# Reading a nanobody interface on a PD(D/E)XK endonuclease domain protein

The target is a protein containing a PD(D/E)XK endonuclease domain. The site of interest is a helical stretch near the start of its chain, together with neighbouring loops and a strand. The binder is a nanobody of 118 residues.

Target sequence: MIYHDRGAASELFAASQFAGRGYQVYFPAMTQSKSDFIAEVDGVLKKVQVKTGCRFNPKYPHLLQIRLGGCGRTRYSKGYFDLLVIVKGTRMWVIPTDVVDITQCSMSFATENVSGRKLKVDLTQYEWRTQWPRL

Starting nanobody: QVQLQESGGGLVQPGGSLRLSCAASGSIGTPDLMGWYRQVPGKERELVATIARDGIAFFADSARGRFTISRGNAKNTVYLQMNNLKPEDTAVYYCWSFIIGRGFTFTWGQGTQVTVSS

Structure prediction before any mutation:
């Protein structure tokens, strides 16, 4: 199988980060799966959807935007997946879908704290820190 | 059993360049991802760059514009070209690889020291 776009590379990158922390990762055998992969986190199977973050507004370099099912080809319903993973460069955020509305067309979030302003959902708290398996 | 061996570290002046190499041995296939992380003593490890089999690359903000990453799939090697080096780039650099196959293999190397000082 050959990957030819950044979305597929982002999925692979995210999977490797879960695997590097020691979580089991399960890829779908068929491309019709509702999620990009499944990760076993502390004994619980989580359906994972990966999105590549985009910086659309240079005036706000701390903001990333992603497209969700509301304006995509695949319509998302509530519970469609359990974890939303956003990849930008080598940074990654892992967000439980019970704290974000995955049915909307797009979402913007801050990659760093913005002084004096509270986001409706503080996505900066969901940044993934790389951990290494013990040798 | 897969083993990774880094090379190319050393002492360099600020503004200088180094090229790190990493070769995988014992591998039965082409890694899906290869990459580099670094560690400054007493600090958390930082993922510097990664590259997929097809050449799509991801960089830390601290590396973008100064570092490039490439790989030789036939030799299961990855290279990190580091330009315009700064004292804050001083760290031990570790190669890593990730292979999807019969089970998942995530492997990392022993590290190579990079020191940037006048």

Residues are numbered sequentially along each chain, not by an antibody scheme. All structures and outcomes here are computed, and no experiment confirms them. Every change is made in the binder, and each variant is built from and compared with the running best, initially the starting nanobody.

## L33→I/F98→R

Does the L33→I/F98→R variant bind the target more tightly than the running best? No; predicted binding is far weaker, and the variant is dropped.

L33 in CDR1 rests against target L12 and F13, while F98 in CDR3 covers target L12, S16 and A19. After the changes, no reliable complex emerges. Putting a charged arginine on this largely nonpolar helix face is a plausible cause, but isoleucine also reshapes position 33, and the two effects cannot be separated.

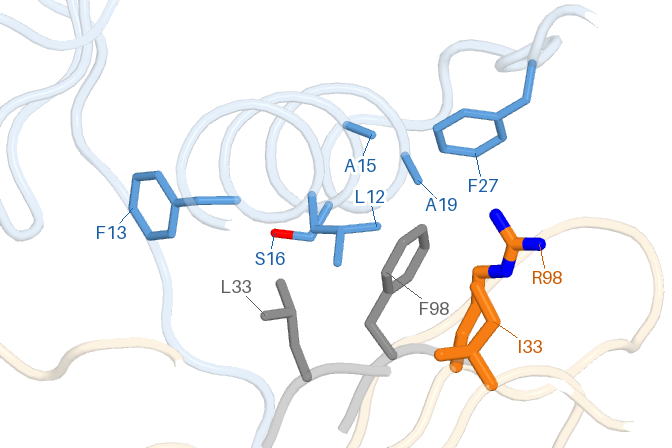
L33→I/F98→R near target L12, F13, S16 and A19, with old side chains gray, new ones orange and target residues blue. These views use one predicted model apiece and draw its polar contacts as dashes; the description keeps to bonds found in a majority of the models.

## I56→M

Is I56→M enhancing, neutral or detrimental for affinity? Strongly detrimental, in the prediction, so isoleucine stays.

I56 in CDR2 lies against target D5, R6 and A9, where the helix begins. With methionine, the binder has no dependable placement. Both side chains are hydrophobic, which suggests that shape matters: a compact, branched isoleucine may fit where a longer, flexible chain does not.

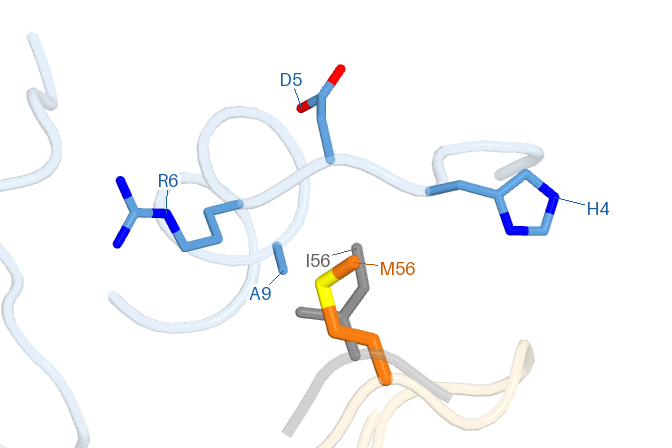
I56→M beside target H4, D5, R6 and A9.

## D32→G/L33→N

True or false: the D32→G/L33→N variant binds less tightly than the running best. True; it is predicted to bind much less tightly, and neither change is kept.

Both CDR1 residues touch target L12, and L33 also reaches target F13. The variant cannot be positioned with confidence. Glycine removes a side chain and may loosen the loop, while asparagine presents a polar amide to hydrophobic neighbours. Either could be responsible.

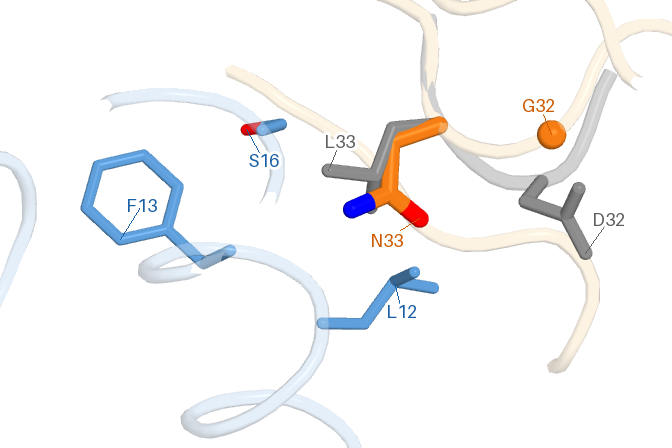
D32→G/L33→N near target L12, F13 and S16.

## I100→L/F106→V

Can you tell me whether I100→L/F106→V improves affinity? Yes, predicted affinity improves, and this variant becomes the running best.

Both positions are in CDR3. I100 touches target L12 and F27, whereas leucine keeps only F27. F106 lies on target G20 and P133, whereas the smaller valine meets target A19. The new side chains remain hydrophobic and may let the loop settle more comfortably, although neither earns the credit alone. Notice that a design can improve while these positions touch less of the target.

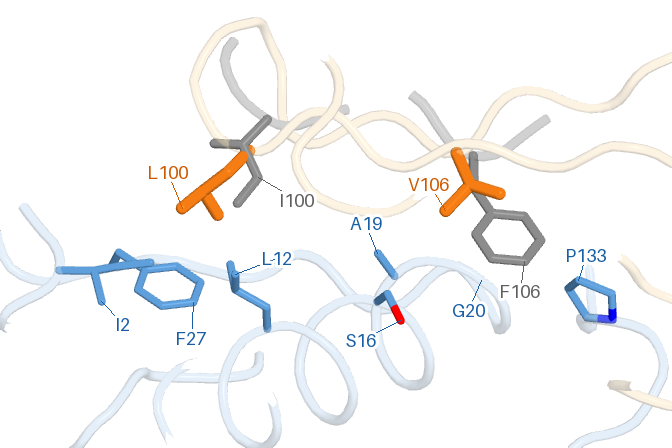
I100→L/F106→V among target L12, A19, G20, F27 and P133.

## I56→R

With I56→R, is the binder's hold tighter than the running best's? No; the modelled hold is far weaker, and the change is discarded.

In the running best, this CDR2 isoleucine sits on target A9. Arginine leaves the binding arrangement uncertain. Its charge may be unwelcome near target R6, but neutral methionine also fares badly here, so the simpler inference is that long, flexible side chains fit poorly.

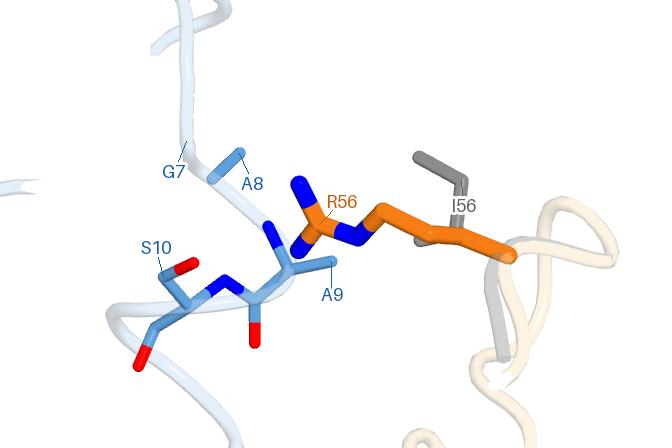
I56→R beside target G7, A8, A9 and S10.

## D54→N

How would you classify D54→N: enhancing, neutral or detrimental? Enhancing, as computed, and it joins the running best.

D54 in CDR2 touches target Y3 in the starting design but has no consistent partner in the running best. Asparagine settles against Y3, while framework R45 loses its contact with target W132. The amide keeps roughly the size of aspartate without its charge, which may suit an aromatic neighbour and the nearby acidic target D5.

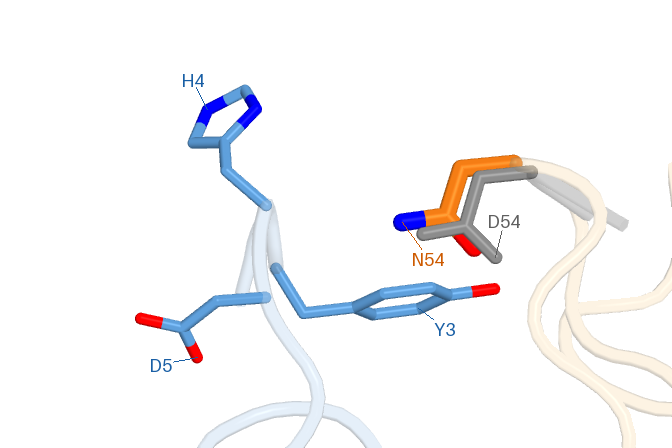
D54→N near target Y3, H4 and D5.

## F58→E/F98→Y

The F58→E/F98→Y variant binds less tightly than the running best: true or false? True, by a wide predicted margin, so both phenylalanines remain.

F58 in CDR2 bridges target A9, S10 and F13 on the helix and target V87 and G89 beside it. F98 in CDR3 covers target L12, S16 and A19. No convincing complex is found for the variant. Burying glutamate where an aromatic ring sits would probably be costly, though the added hydroxyl at 98 may also contribute.

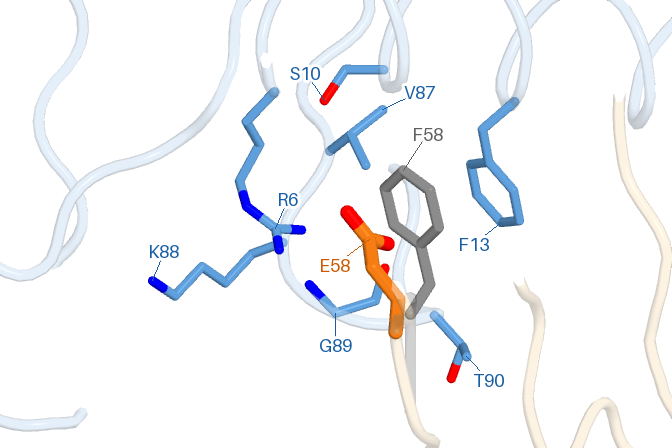
F58→E among target S10, F13, V87, G89 and T90.

## L33→I/F98→S

Would you say L33→I/F98→S improves affinity? No, predicted affinity drops sharply, and the running best stands.

L33 now contacts only target L12, and F98 still spans target L12, S16 and A19. The variant finds no well-defined position. Serine is too small to replace the ring's packing surface, a likely reason for the loss. Yet every variant altering F98 so far also carries another change, so the case for phenylalanine is indirect.

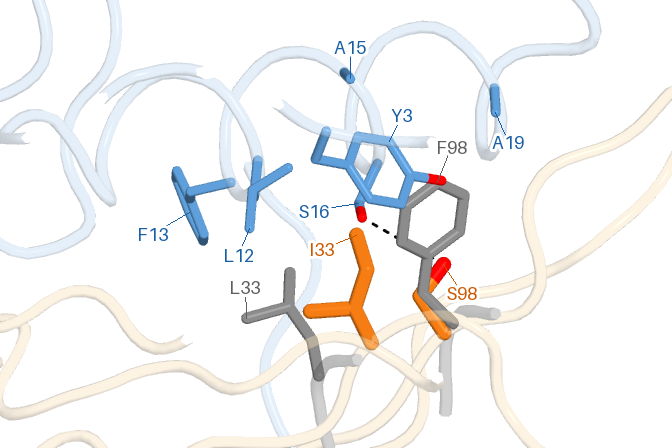
L33→I/F98→S near target L12, F13, A15, S16 and A19.

## W96→M

Does the W96→M variant bind more tightly than the running best? No; binding is expected to be weaker, and tryptophan is retained.

W96, at the base of CDR3, touches target S16, while methionine makes no lasting contact. Elsewhere, binder Y37, A52 and F98 gain contacts with target W132, A9 and A15, respectively. However, binder F58 leaves target V87, and the backbone hydrogen bonds from binder A57 to target R6 and from binder F59 to target T90 disappear. The large ring may therefore help set the angle of the whole binder.

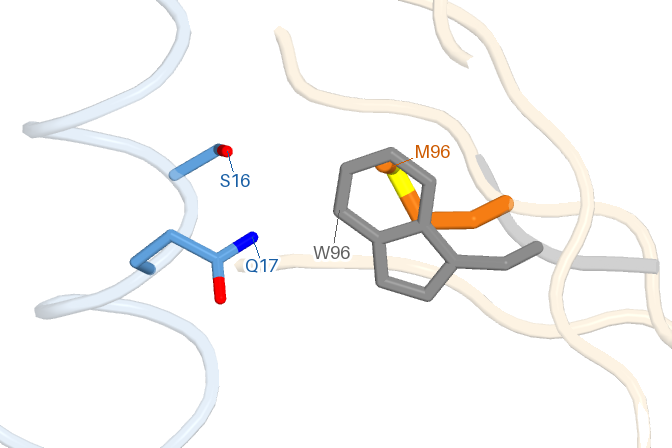
W96→M beside target S16 and Q17.

## F59→S

Enhancing, neutral or detrimental: which describes F59→S? Detrimental to predicted affinity, so it is not carried forward.

F59 in CDR2 forms a backbone-to-backbone hydrogen bond with target T90. Serine only grazes target G89 and T90, and the neighbouring binder A60 loses its own bond to T90. Binder Y37 trades a hydrogen bond with target Q17 for one with the backbone of target T130, and binder V106 leaves target A19. Why should a side chain affect a backbone bond? Perhaps the ring holds this segment in the shape that the bond requires.

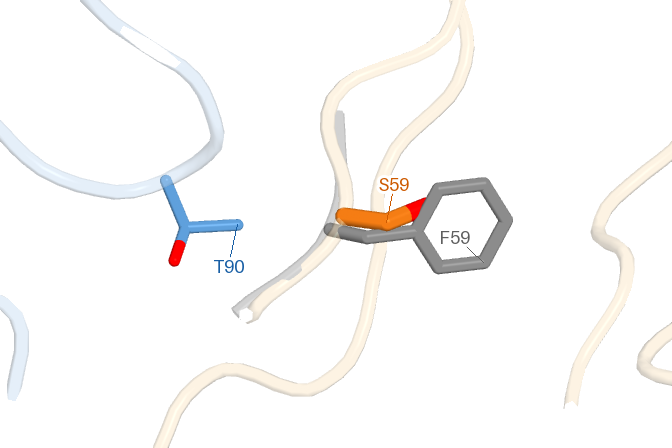
F59→S next to target T90.

## L100→E

True or false: L100→E makes the binder bind less tightly than the running best. True; computed binding is much weaker, and leucine stays.

L100 in CDR3 leans on the ring of target F27. With glutamate, the prediction settles on no trustworthy arrangement. Isoleucine and leucine both pack here, so the position appears to need a hydrophobic side chain. A carboxylate would give up water with little compensation from the ring.

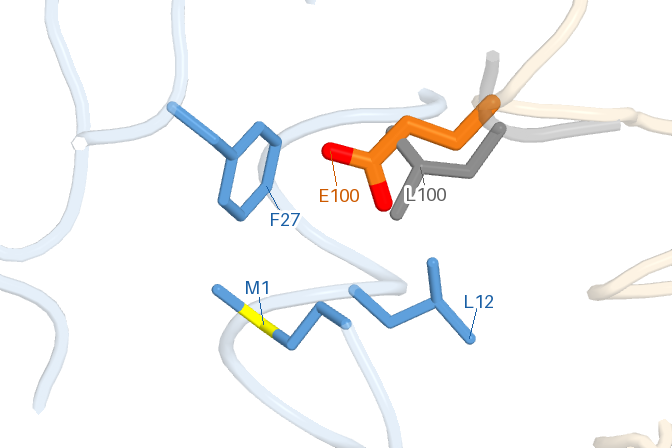
L100→E near target M1, L12 and F27.

## F59→Q

Can you say whether F59→Q improves affinity? No, modelled affinity drops, and the running best is unchanged.

Like serine, glutamine at this CDR2 position merely brushes target G89 and T90. The hydrogen bonds from binder positions 59 and 60 to T90 are both lost, although binder F98 gains contact with target A15. A longer polar side chain thus seems no better able to support the backbone pairing.

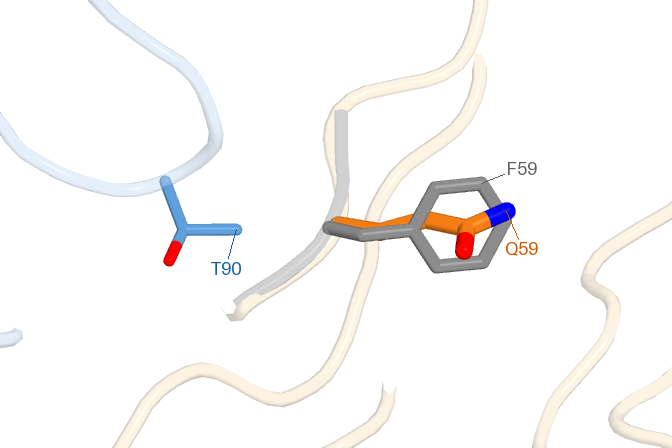
F59→Q next to target T90.

## A57→D

Is the A57→D variant a tighter binder than the running best? No, predicted binding is essentially unchanged, so alanine is kept.

This CDR2 residue hydrogen-bonds to target R6 through its backbone, both before and after the change. You might expect aspartate to pair with the arginine, but no salt bridge appears. Opposite charges on neighbouring residues do not guarantee a gain.

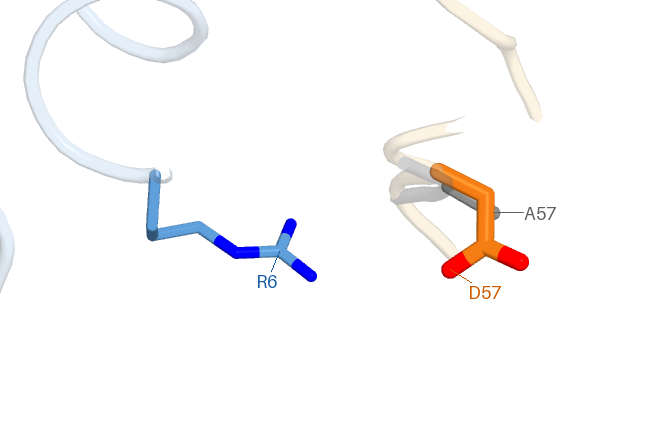
A57→D beside target R6.

## L33→M

Would you call L33→M enhancing, neutral or detrimental? Enhancing for predicted affinity, and the variant becomes the running best.

Leucine at this CDR1 position touches only target L12, while methionine reaches both L12 and F13. Binder A52 gains target A9, binder F98 shifts from target L12 to A15, and binder A57 loses its hydrogen bond to target R6. The unbranched, flexible chain plausibly adapts to the two hydrophobic neighbours. Compare position 56, where the same amino acid fares badly: the value of a side chain depends on its surroundings.

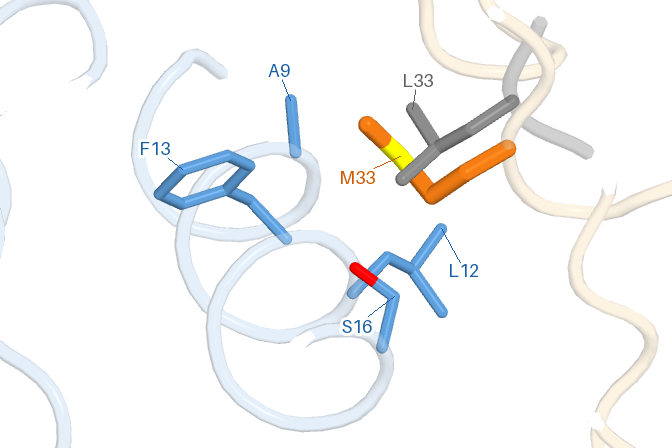
L33→M near target A9, L12, F13 and S16.

## T50→I

True or false: the T50→I variant holds the target less tightly than the running best. True, according to the prediction, and threonine remains.

T50 in CDR2 sits against target F13, and isoleucine does the same, so the contacts do not explain the loss. The extra bulk may crowd the ring, or threonine's hydroxyl may support the binder's own structure.

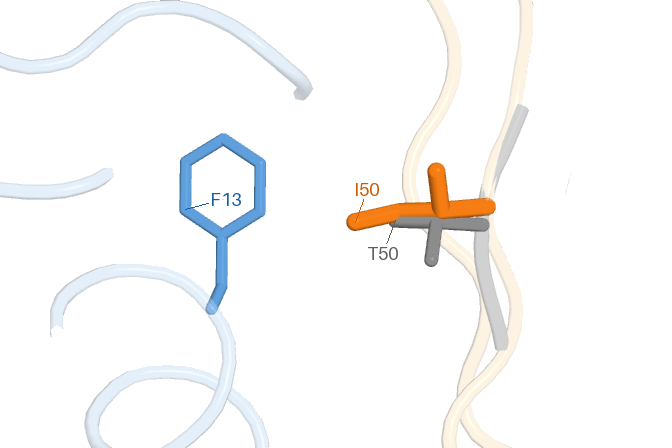
T50→I beside target F13.

## T50→R/A57→G

Do you think T50→R/A57→G improves affinity? No, computed affinity falls steeply, and both changes are set aside.

Within CDR2, T50 meets target F13, while A57 now hardly reaches target R6. The variant has no reliable position on the target. Arginine would fit the idea that position 50 has little spare room, but glycine could also make the segment too flexible.

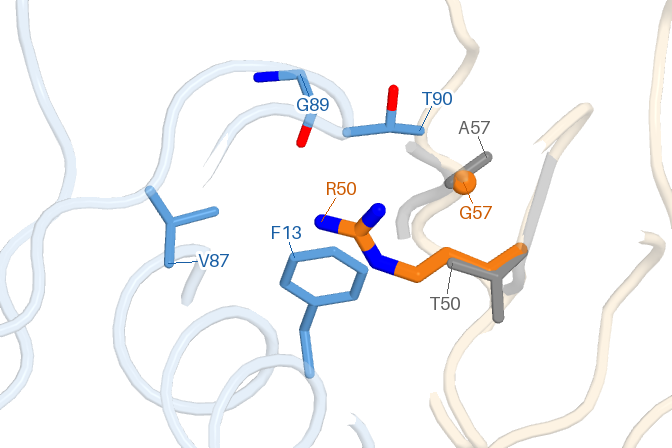
T50→R/A57→G near target F13, V87, G89 and T90.

## F59→L/V106→F

Does the F59→L/V106→F variant bind more tightly than the running best? No, modelled binding is about the same, and the running best stays.

Leucine at CDR2 position 59 loses the backbone bond and only skims target G89 and T90, though binder A60 now rests on T90. In CDR3, valine touches target A19 alone, whereas phenylalanine covers target S16, A19 and G20. A gain at 106 may offset a loss at 59, or both changes may matter little. Either way, we cannot conclude that valine is inherently better at 106.

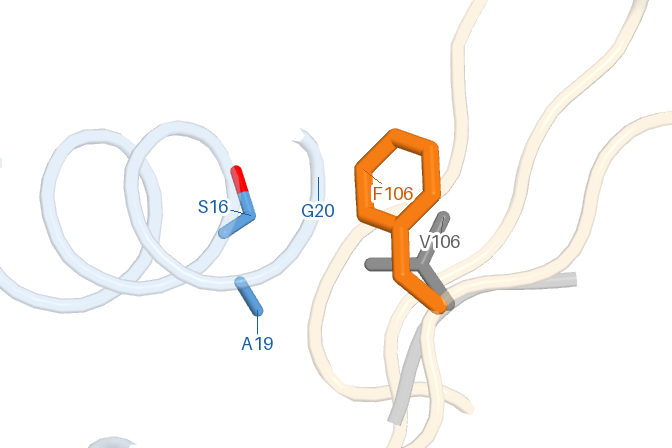
V106→F near target S16, A19 and G20.

## A57→M/F58→K

Is A57→M/F58→K enhancing, neutral or detrimental? Severely detrimental to predicted affinity, and it is not adopted.

In CDR2, A57 makes only glancing contact with target R6, while F58 lies among target A9, S10, F13, V87 and G89. The variant yields no credible complex. Since position 57 tolerates aspartate, the charged lysine at 58 is the likelier cause, although methionine is not tested alone.

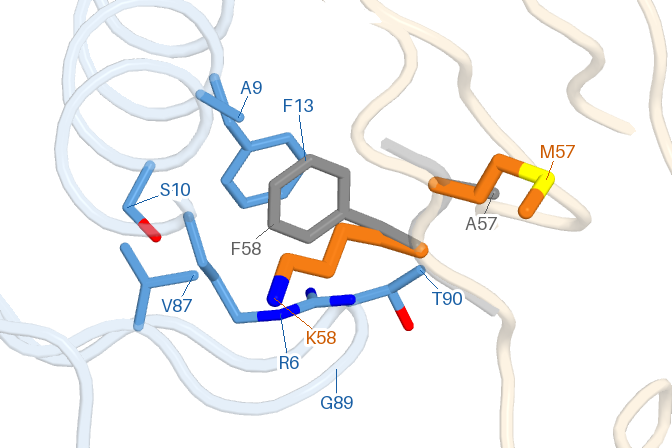
A57→M/F58→K among target R6, A9, S10, F13, V87, G89 and T90.

## The final design

The best design overall carries L33→M/D54→N/I100→L/F106→V. It is predicted to bind far better than the starting nanobody, with a confidently modelled interface.

Final nanobody: QVQLQESGGGLVQPGGSLRLSCAASGSIGTPDMMGWYRQVPGKERELVATIARNGIAFFADSARGRFTISRGNAKNTVYLQMNNLKPEDTAVYYCWSFILGRGFTVTWGQGTQVTVSS

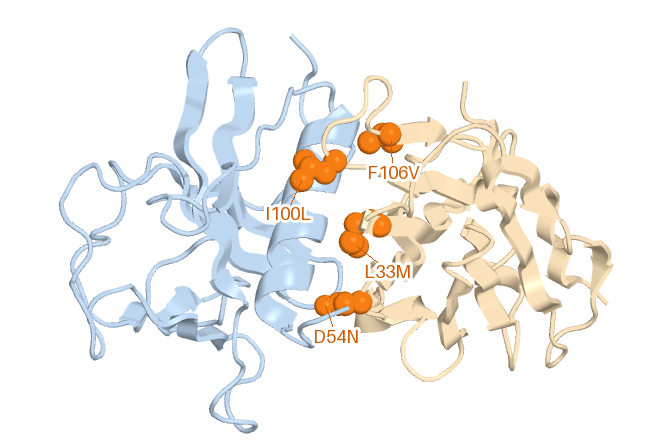
The whole final complex, with the target pale blue, the binder pale orange and side chains that differ from the start as orange spheres.

## What this target wants from a binder

The predictions favor well-fitted, mostly hydrophobic cover along the target helix from A9 to A19. Binder F58 bridges that helix and target V87 and G89, M33 reaches target L12 and F13, and W96 and F98 meet the area around target S16. The evidence for F58 and F98 comes from their contacts and from paired changes only. Binder position 56 prefers compact isoleucine against target A9, and position 50 prefers small threonine against target F13.

Around this core, the predictions favor a hydrophobic residue at binder position 100 against target F27, and phenylalanine at 59, the only residue tried there that keeps the backbone bond to target T90. Neutral asparagine is preferred at 54, although its contact with target Y3 does not persist in the final model. Position 57 accepts alanine or aspartate, and both valine and phenylalanine at 106 appear in well-performing designs.

The predictions argue against charges at binder positions 50, 56, 58, 98 and 100, long side chains at 56, polar ones at 59 and a smaller one at 96. Being hydrophobic is not enough here: the side chain also has to match the shape of its place on the target.